# Designing a nanobody against a LysR family regulator

Our target is a LysR family transcriptional regulator from Sphingobium, possibly just one domain of it.

Target: MQLLHDFRPNYFGDAMRKKVPEAPNPRPPIRQFNAGWLESFLKVAETRHFTQASEALGWHRSNVKRDIMALEKWLGRVLFYDHVSLRLTDDGKIFQSDAVKMLDLLKQSRAPIRTPAK

Starting nanobody, numbered sequentially along the chain: QVQLQESGGGLVQAGGSLRLSCAASGRVSSLLLVGWFRKAPGKEREFVAAIAWTSGSTYYADSVKGRFAFSRDNAKNTVYLQMNSLKPEDTAVYYCVAKASLGFGLLDENGYQYWGQGTQVTVSS

Predicted structure:
Amino acid sequence: MQLLHDFRPNYFGDAMRKKVPEAPNPRPPIRQFNAGWLESFLKVAETRHFTQASEALGWHRSNVKRDIMALEKWLGRVLFYDHVSLRLTDDGKIFQSDAVKMLDLLKQSRAPIRTPAK
Amino acid sequence: QVQLQESGGGLVQAGGSLRLSCAASGRVSSLLLVGWFRKAPGKEREFVAAIAWTSGSTYYADSVKGRFAFSRDNAKNTVYLQMNSLKPEDTAVYYCVAKASLGFGLLDENGYQYWGQGTQVTVSS
């Protein structure tokens, strides 16, 4: 993002430059995103149990939990209030809808050529 | 290391408002969440609210949702908890807390690595 407010007409003397607030932690780059995180998140949101999600996915429970933690870190958002009840936060509910759409688009991209996207 | 300093506690009548502040210093770029826990007499410490350090998303315990509002100011190293429509059951010591690592979700106090000293909020009936 360009900080154009530093660029006022009589600026090039430095006297009126405002302090720029310290930037928050940079978000991880898009290349670090793993689509498998979406599958883990959606299954945990559906089942509300790490063990049940792990069984449904065929993945170890620790990998499912790690996927969710990685997803939350990448998003910079908390999706579950706690890891016992697995109740979704408001961000979790919003992301659930987005995650379904993202996963559907990925599946459509792999659909057979004869069949249009669903 | 991160240090947290609370301010803004005090005595207020039921229905009143207070604004708590928490100033963070040190390695603040490593933080993921800043929030508040409270300890009421005879009760366990409980989650009140949190703000995601990077996105600004806010999260609230059900008991305070709609009455409390969490925000950051332009300095971004200070966060505020505006507490409106205060009730006697909001009486507690309020602790600013912060996480630099994920895990434990929002509600588990063991997930927070940094704790302030606490500020007393007393709501009289």

Every structure here is predicted, and every verdict on binding is computed from those models rather than measured.

## Round 1: S30D, L32I, L106V

We begin with S30D, L32I and L106V, which together are predicted to impair binding severely. In the nanobody's CDR1, S30 and L32 have no lasting contact with the target. L106, in CDR3, packs against target V78 and Y81 and pairs its backbone with that of Y81. Shorter, branched valine may suit this spot poorly, but the variant cannot be placed reliably, and we cannot single out one mutation.

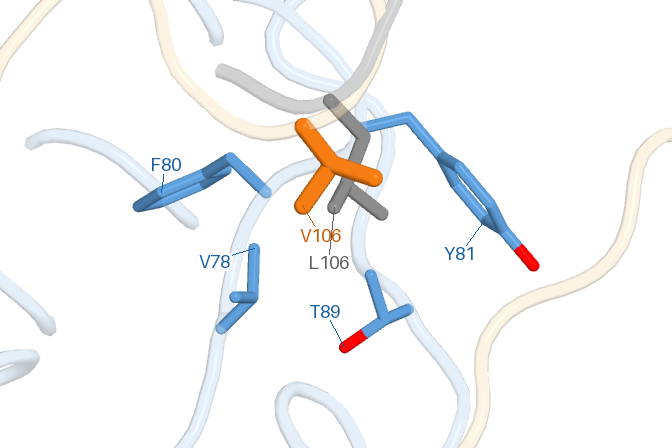
L106V overlaid on the earlier pose near target V78, F80, Y81 and T89, with the old side chain gray, the new one orange and the target blue. Here and below, any dashes link polar atoms that lie close in one sampled model; only those that persist from model to model count as bonds in the text.

## Round 2: S57L

With S57L, computed binding goes down sharply. This CDR2 serine hydrogen-bonds to target D91, and the leucine variant finds no convincing pose. Leucine is bulkier and has no hydroxyl to offer a carboxylate, so a small polar residue probably matters here.

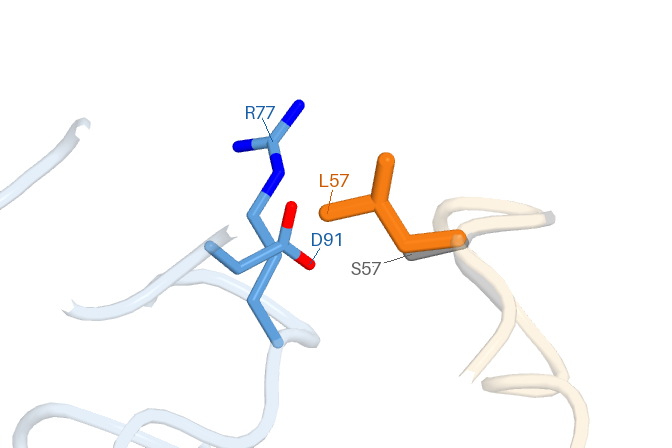
S57L overlaid on the earlier pose beside target R77 and D91.

## Round 3: Y59N

Y59N is predicted to bind more weakly. Look at what this CDR2 tyrosine does: it packs against target V78, T89 and D91, and hydrogen-bonds to D91 and the V78 backbone. Asparagine is polar too, but presumably lacks the reach and the broad ring. Its placement on the target is uncertain.

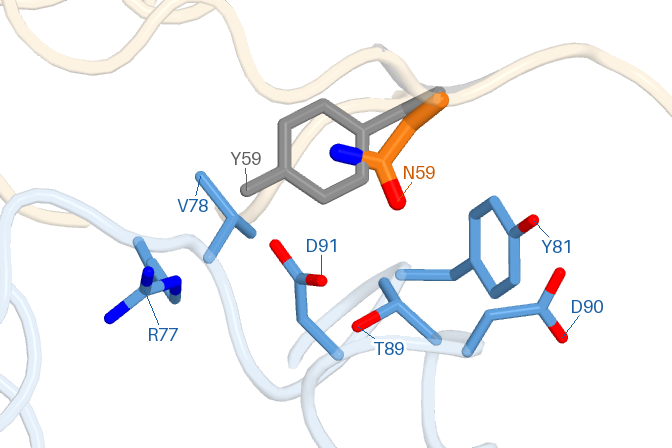
Y59N overlaid on the earlier pose near target V78, T89 and D91.

## Round 4: L106R

The modelled interaction gets weaker with L106R, and no dependable pose emerges. The leucine lies against target V78 and Y81, a largely nonpolar surface that is likely a poor home for arginine's charge.

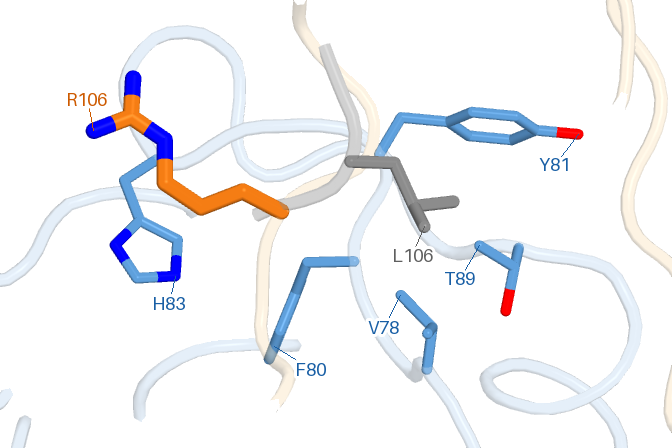
L106R with target V78, F80, Y81 and H83.

## Round 5: S57R, Y59W, F104H

Combining S57R, Y59W and F104H scores far below the incumbent, still our starting design. The nanobody gives up both hydroxyl-bearing residues that bond to target D91, while F104 in CDR3 only grazes target H83. That makes the CDR2 mutations the likelier cause, though we have no trustworthy pose to check.

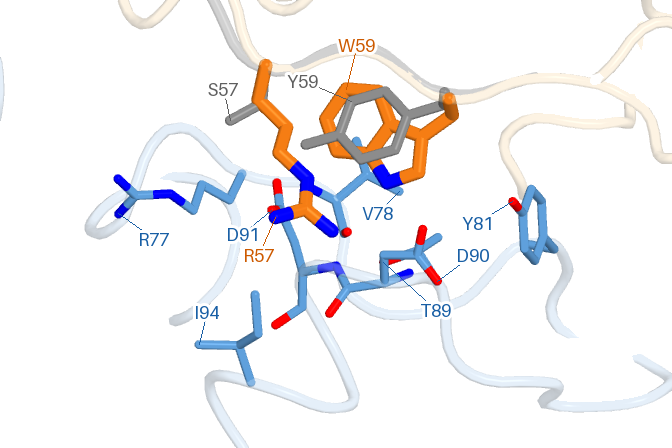
Y59W and S57R overlaid on the earlier pose near target R77, V78, T89 and D91.

## Round 6: S30T, G103A, L106Y

Computed binding goes down with S30T, G103A and L106Y. Nanobody S30 has no stable partner, and G103 in CDR3 just brushes target M69 and H83. Tyrosine could be too large for leucine's place against target V78 and Y81, but the pose is unresolved and the effects cannot be separated.

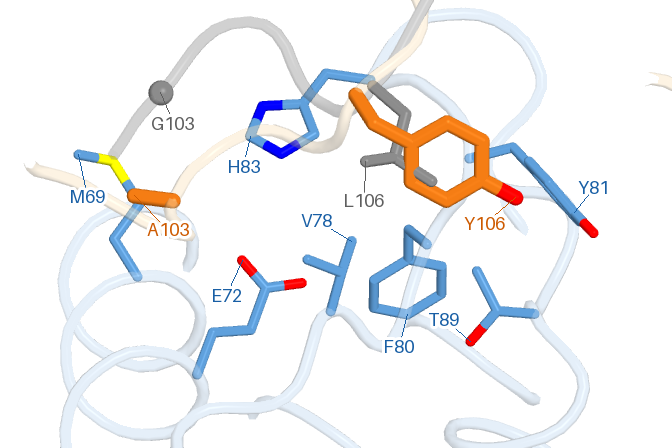
L106Y and G103A overlaid on the earlier pose near target M69, V78, Y81 and H83.

## Round 7: S55Q

S55Q leaves predicted binding about level. The CDR2 serine hydrogen-bonds to the backbone of target G76. Glutamine instead packs against G76 and bonds to target R27 and the L75 backbone. It looks like an even trade, and we keep serine.

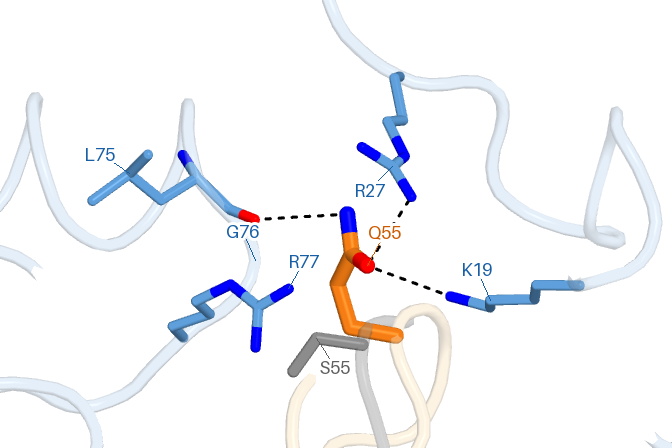
S55Q with target R27, L75 and G76.

## Round 8: T54S

Next door in CDR2, T54S scores about the same as the incumbent. Threonine packs against target N25, whereas serine, a methyl group smaller, only skims N25 and G76, and the pose shifts. That packing seems dispensable, but the incumbent stays.

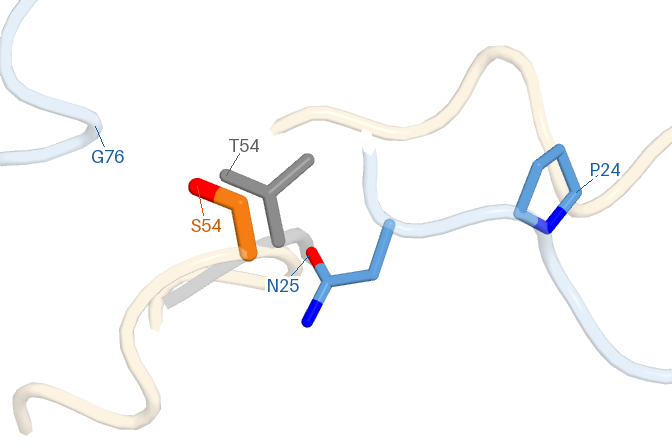
T54S with target P24, N25 and G76.

## Round 9: F104M

F104M is predicted to improve binding, and becomes the incumbent. The nanobody's phenylalanine has only a glancing contact with target H83, and methionine is similarly marginal against D82 and H83. These contacts do not explain the gain.

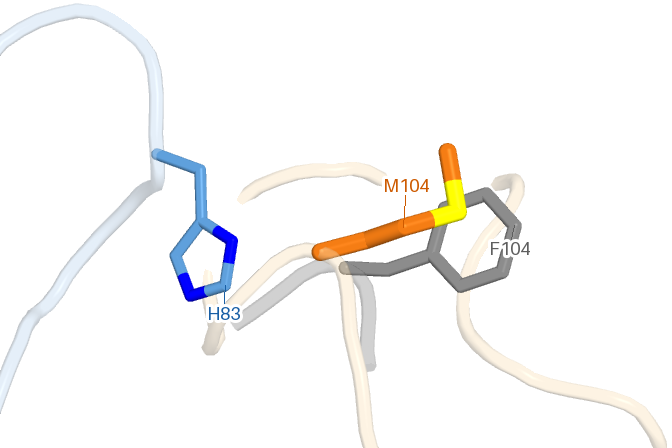
F104M beside target H83.

## Round 10: L102Y

With L102Y, the modelled interaction gets stronger, so we carry it forward alongside M104. This CDR3 leucine packs against target M69 and K73. Tyrosine gives up M69 but spreads across E72, K73, G76 and V78. A broad ring with a polar tip plausibly suits this helix end and adjoining loop, where charged and nonpolar groups mix.

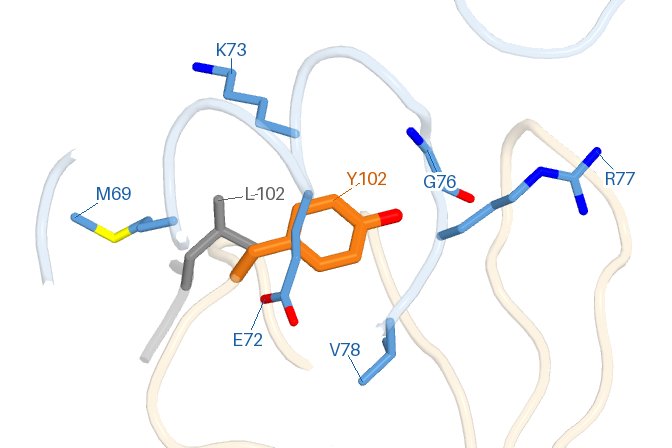
L102Y with target M69, E72, K73, G76 and V78.

## Round 11: A52L

A52L is predicted to bind far more weakly. The CDR2 alanine hardly reaches target G76, while leucine packs against R77 and V78. But notice the cost. The pose shifts, nanobody L33 leaves target V78, S57 loses its bond to target D91, and Y102 leaves target G76. The added bulk appears to push the interface out of register.

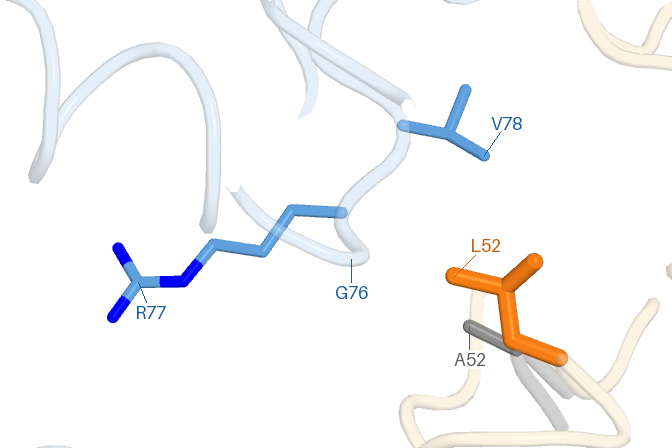
A52L with target G76, R77 and V78.

## Round 12: T54S, K99R, D108N

Together, T54S, K99R and D108N score above the incumbent, and all are kept. Nanobody position 54 again trades packing on target N25 for a light touch on N25 and G76. Positions 99 and 108, in CDR3, make no persistent target contact before or after. T54S alone was neutral in an earlier background, so the CDR3 mutations may contribute indirectly, but the contacts leave this unexplained.

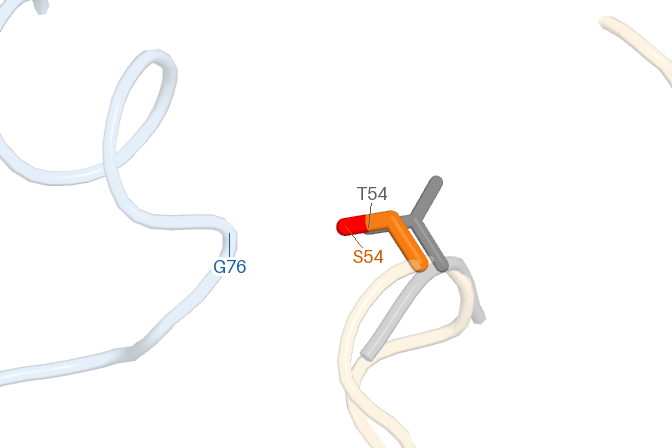
T54S near target G76, with the old nanobody overlaid on the new pose.

## Round 13: V28D, S57Q, M104L

V28D, S57Q and M104L send computed binding down steeply. Nanobody position 28, in CDR1, stays out of steady contact, and 104 still only grazes target H83. By now S57 hydrogen-bonds to target R77 as well as D91, whereas glutamine merely packs against D91. The pose moves, and nanobody S55 loses its packing on R77. S57Q is the leading suspect, consistent with round 2, though it is not isolated.

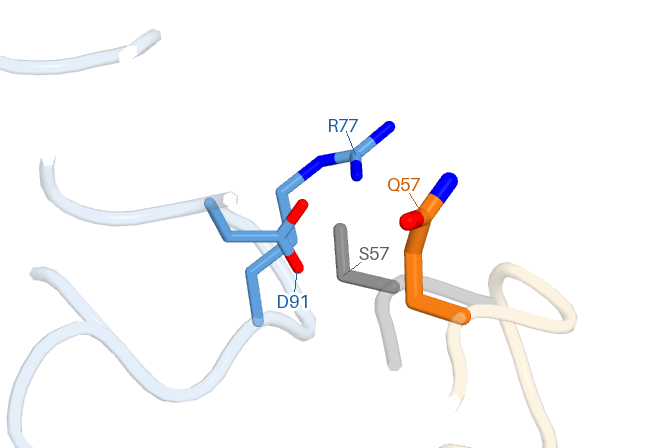
S57Q with target R77 and D91.

## Round 14: G105H

G105H is predicted to impair binding greatly. The CDR3 glycine sits lightly against the target loop from F80 to H83. Histidine packs against H83 and hydrogen-bonds to it, yet the pose shifts. Perhaps the nanobody needs glycine's small size or backbone freedom here more than it needs the new bond.

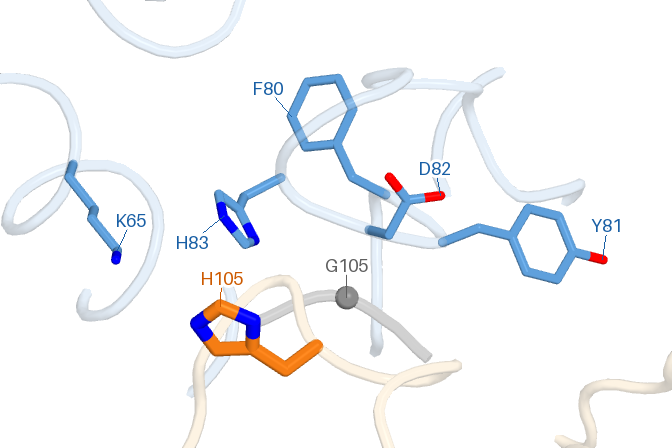
G105H with target F80, Y81, D82 and H83.

## Round 15: S57P, S101E, L107V

The modelled interaction weakens with S57P, S101E and L107V. In CDR3, position 101 remains without a steady partner, and V107 keeps leucine's backbone bond to target Y81 and its packing on Y81 and D82. P57 packs against target R77 but loses serine's hydrogen bonds to R77 and D91, a plausible cause.

As the pose shifts, nanobody S55 moves from target R77 to G76, and framework Y60 loses its backbone bond to target Y81. New contacts, from nanobody F47 to Y81 and from the G105 backbone to target H83, apparently fail to compensate.

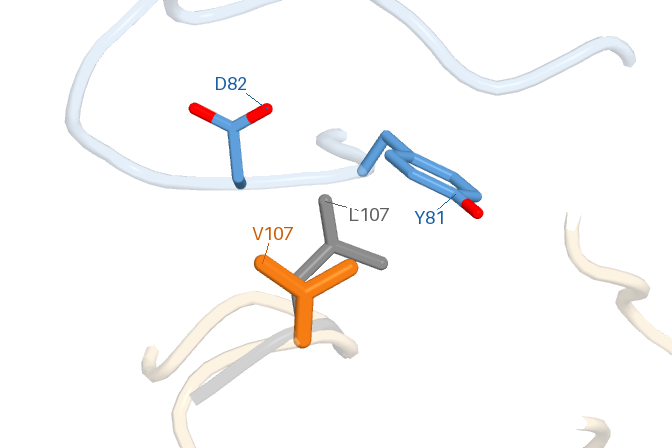
L107V with target Y81 and D82.

## Round 16: S55F, Y102F, L107F

The variant with S55F, Y102F and L107F scores below the incumbent. Nanobody F102 and F107 keep their predecessors' contacts. F55 packs against target R27, L75 and G76, but gives up serine's bond to the G76 backbone and its packing on R77. Elsewhere, the nanobody's G103 backbone gains a bond to target H83, while Y60 loses its bond to target Y81. The lost polar contacts may matter, but no single mutation can be blamed.

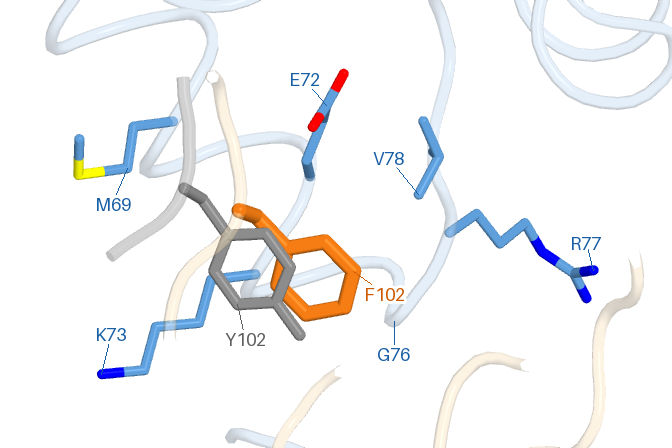
Y102F with target E72, K73, G76, R77 and V78.

## What this target wants

The best design comes from round 12 and carries T54S, K99R, L102Y, M104 in place of F104, and D108N. It is predicted to bind far more tightly than the start, with a confidently modelled interface.

Final nanobody: QVQLQESGGGLVQAGGSLRLSCAASGRVSSLLLVGWFRKAPGKEREFVAAIAWSSGSTYYADSVKGRFAFSRDNAKNTVYLQMNSLKPEDTAVYYCVARASYGMGLLNENGYQYWGQGTQVTVSS

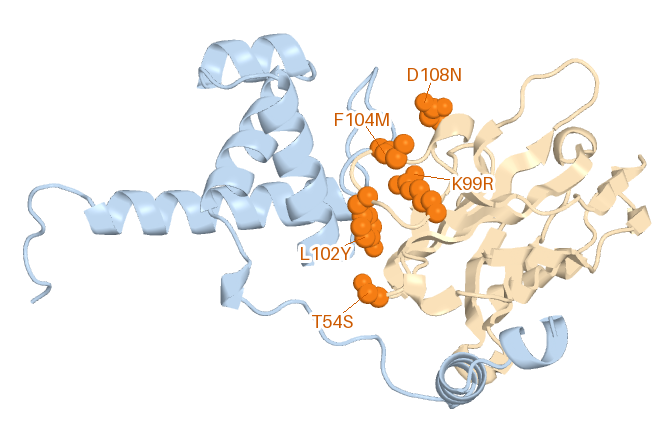
The final complex, with the target pale blue, the nanobody pale orange and side chains that differ from the start as orange spheres.

So what do the predictions favor? In CDR2, they favor a small hydroxyl at 57, bonding to target R77 and D91, and tyrosine at 59, spanning target V78, T89 and D91. Position 55 accepts either serine or glutamine near target G76.

In CDR3, they favor tyrosine at 102 across target E72, K73 and G76 to V78, and methionine over phenylalanine at 104, for unclear reasons. Leucines at 106 and 107 pack against target Y81 and pair with its backbone, while the G103 backbone bonds to target E72.

Around these, nanobody L33 rests on target V78, the Y60 backbone bonds to target Y81, and framework D62 and K65 form salt bridges with target R87 and D90, respectively. None of these nanobody positions was mutated, so their importance is untested.

The predictions argue against replacing S57 or Y59, putting a positive charge at 106, or adding bulk at A52 or G105. At those last two positions, a larger side chain makes new contacts, yet the pose shifts and computed binding falls sharply.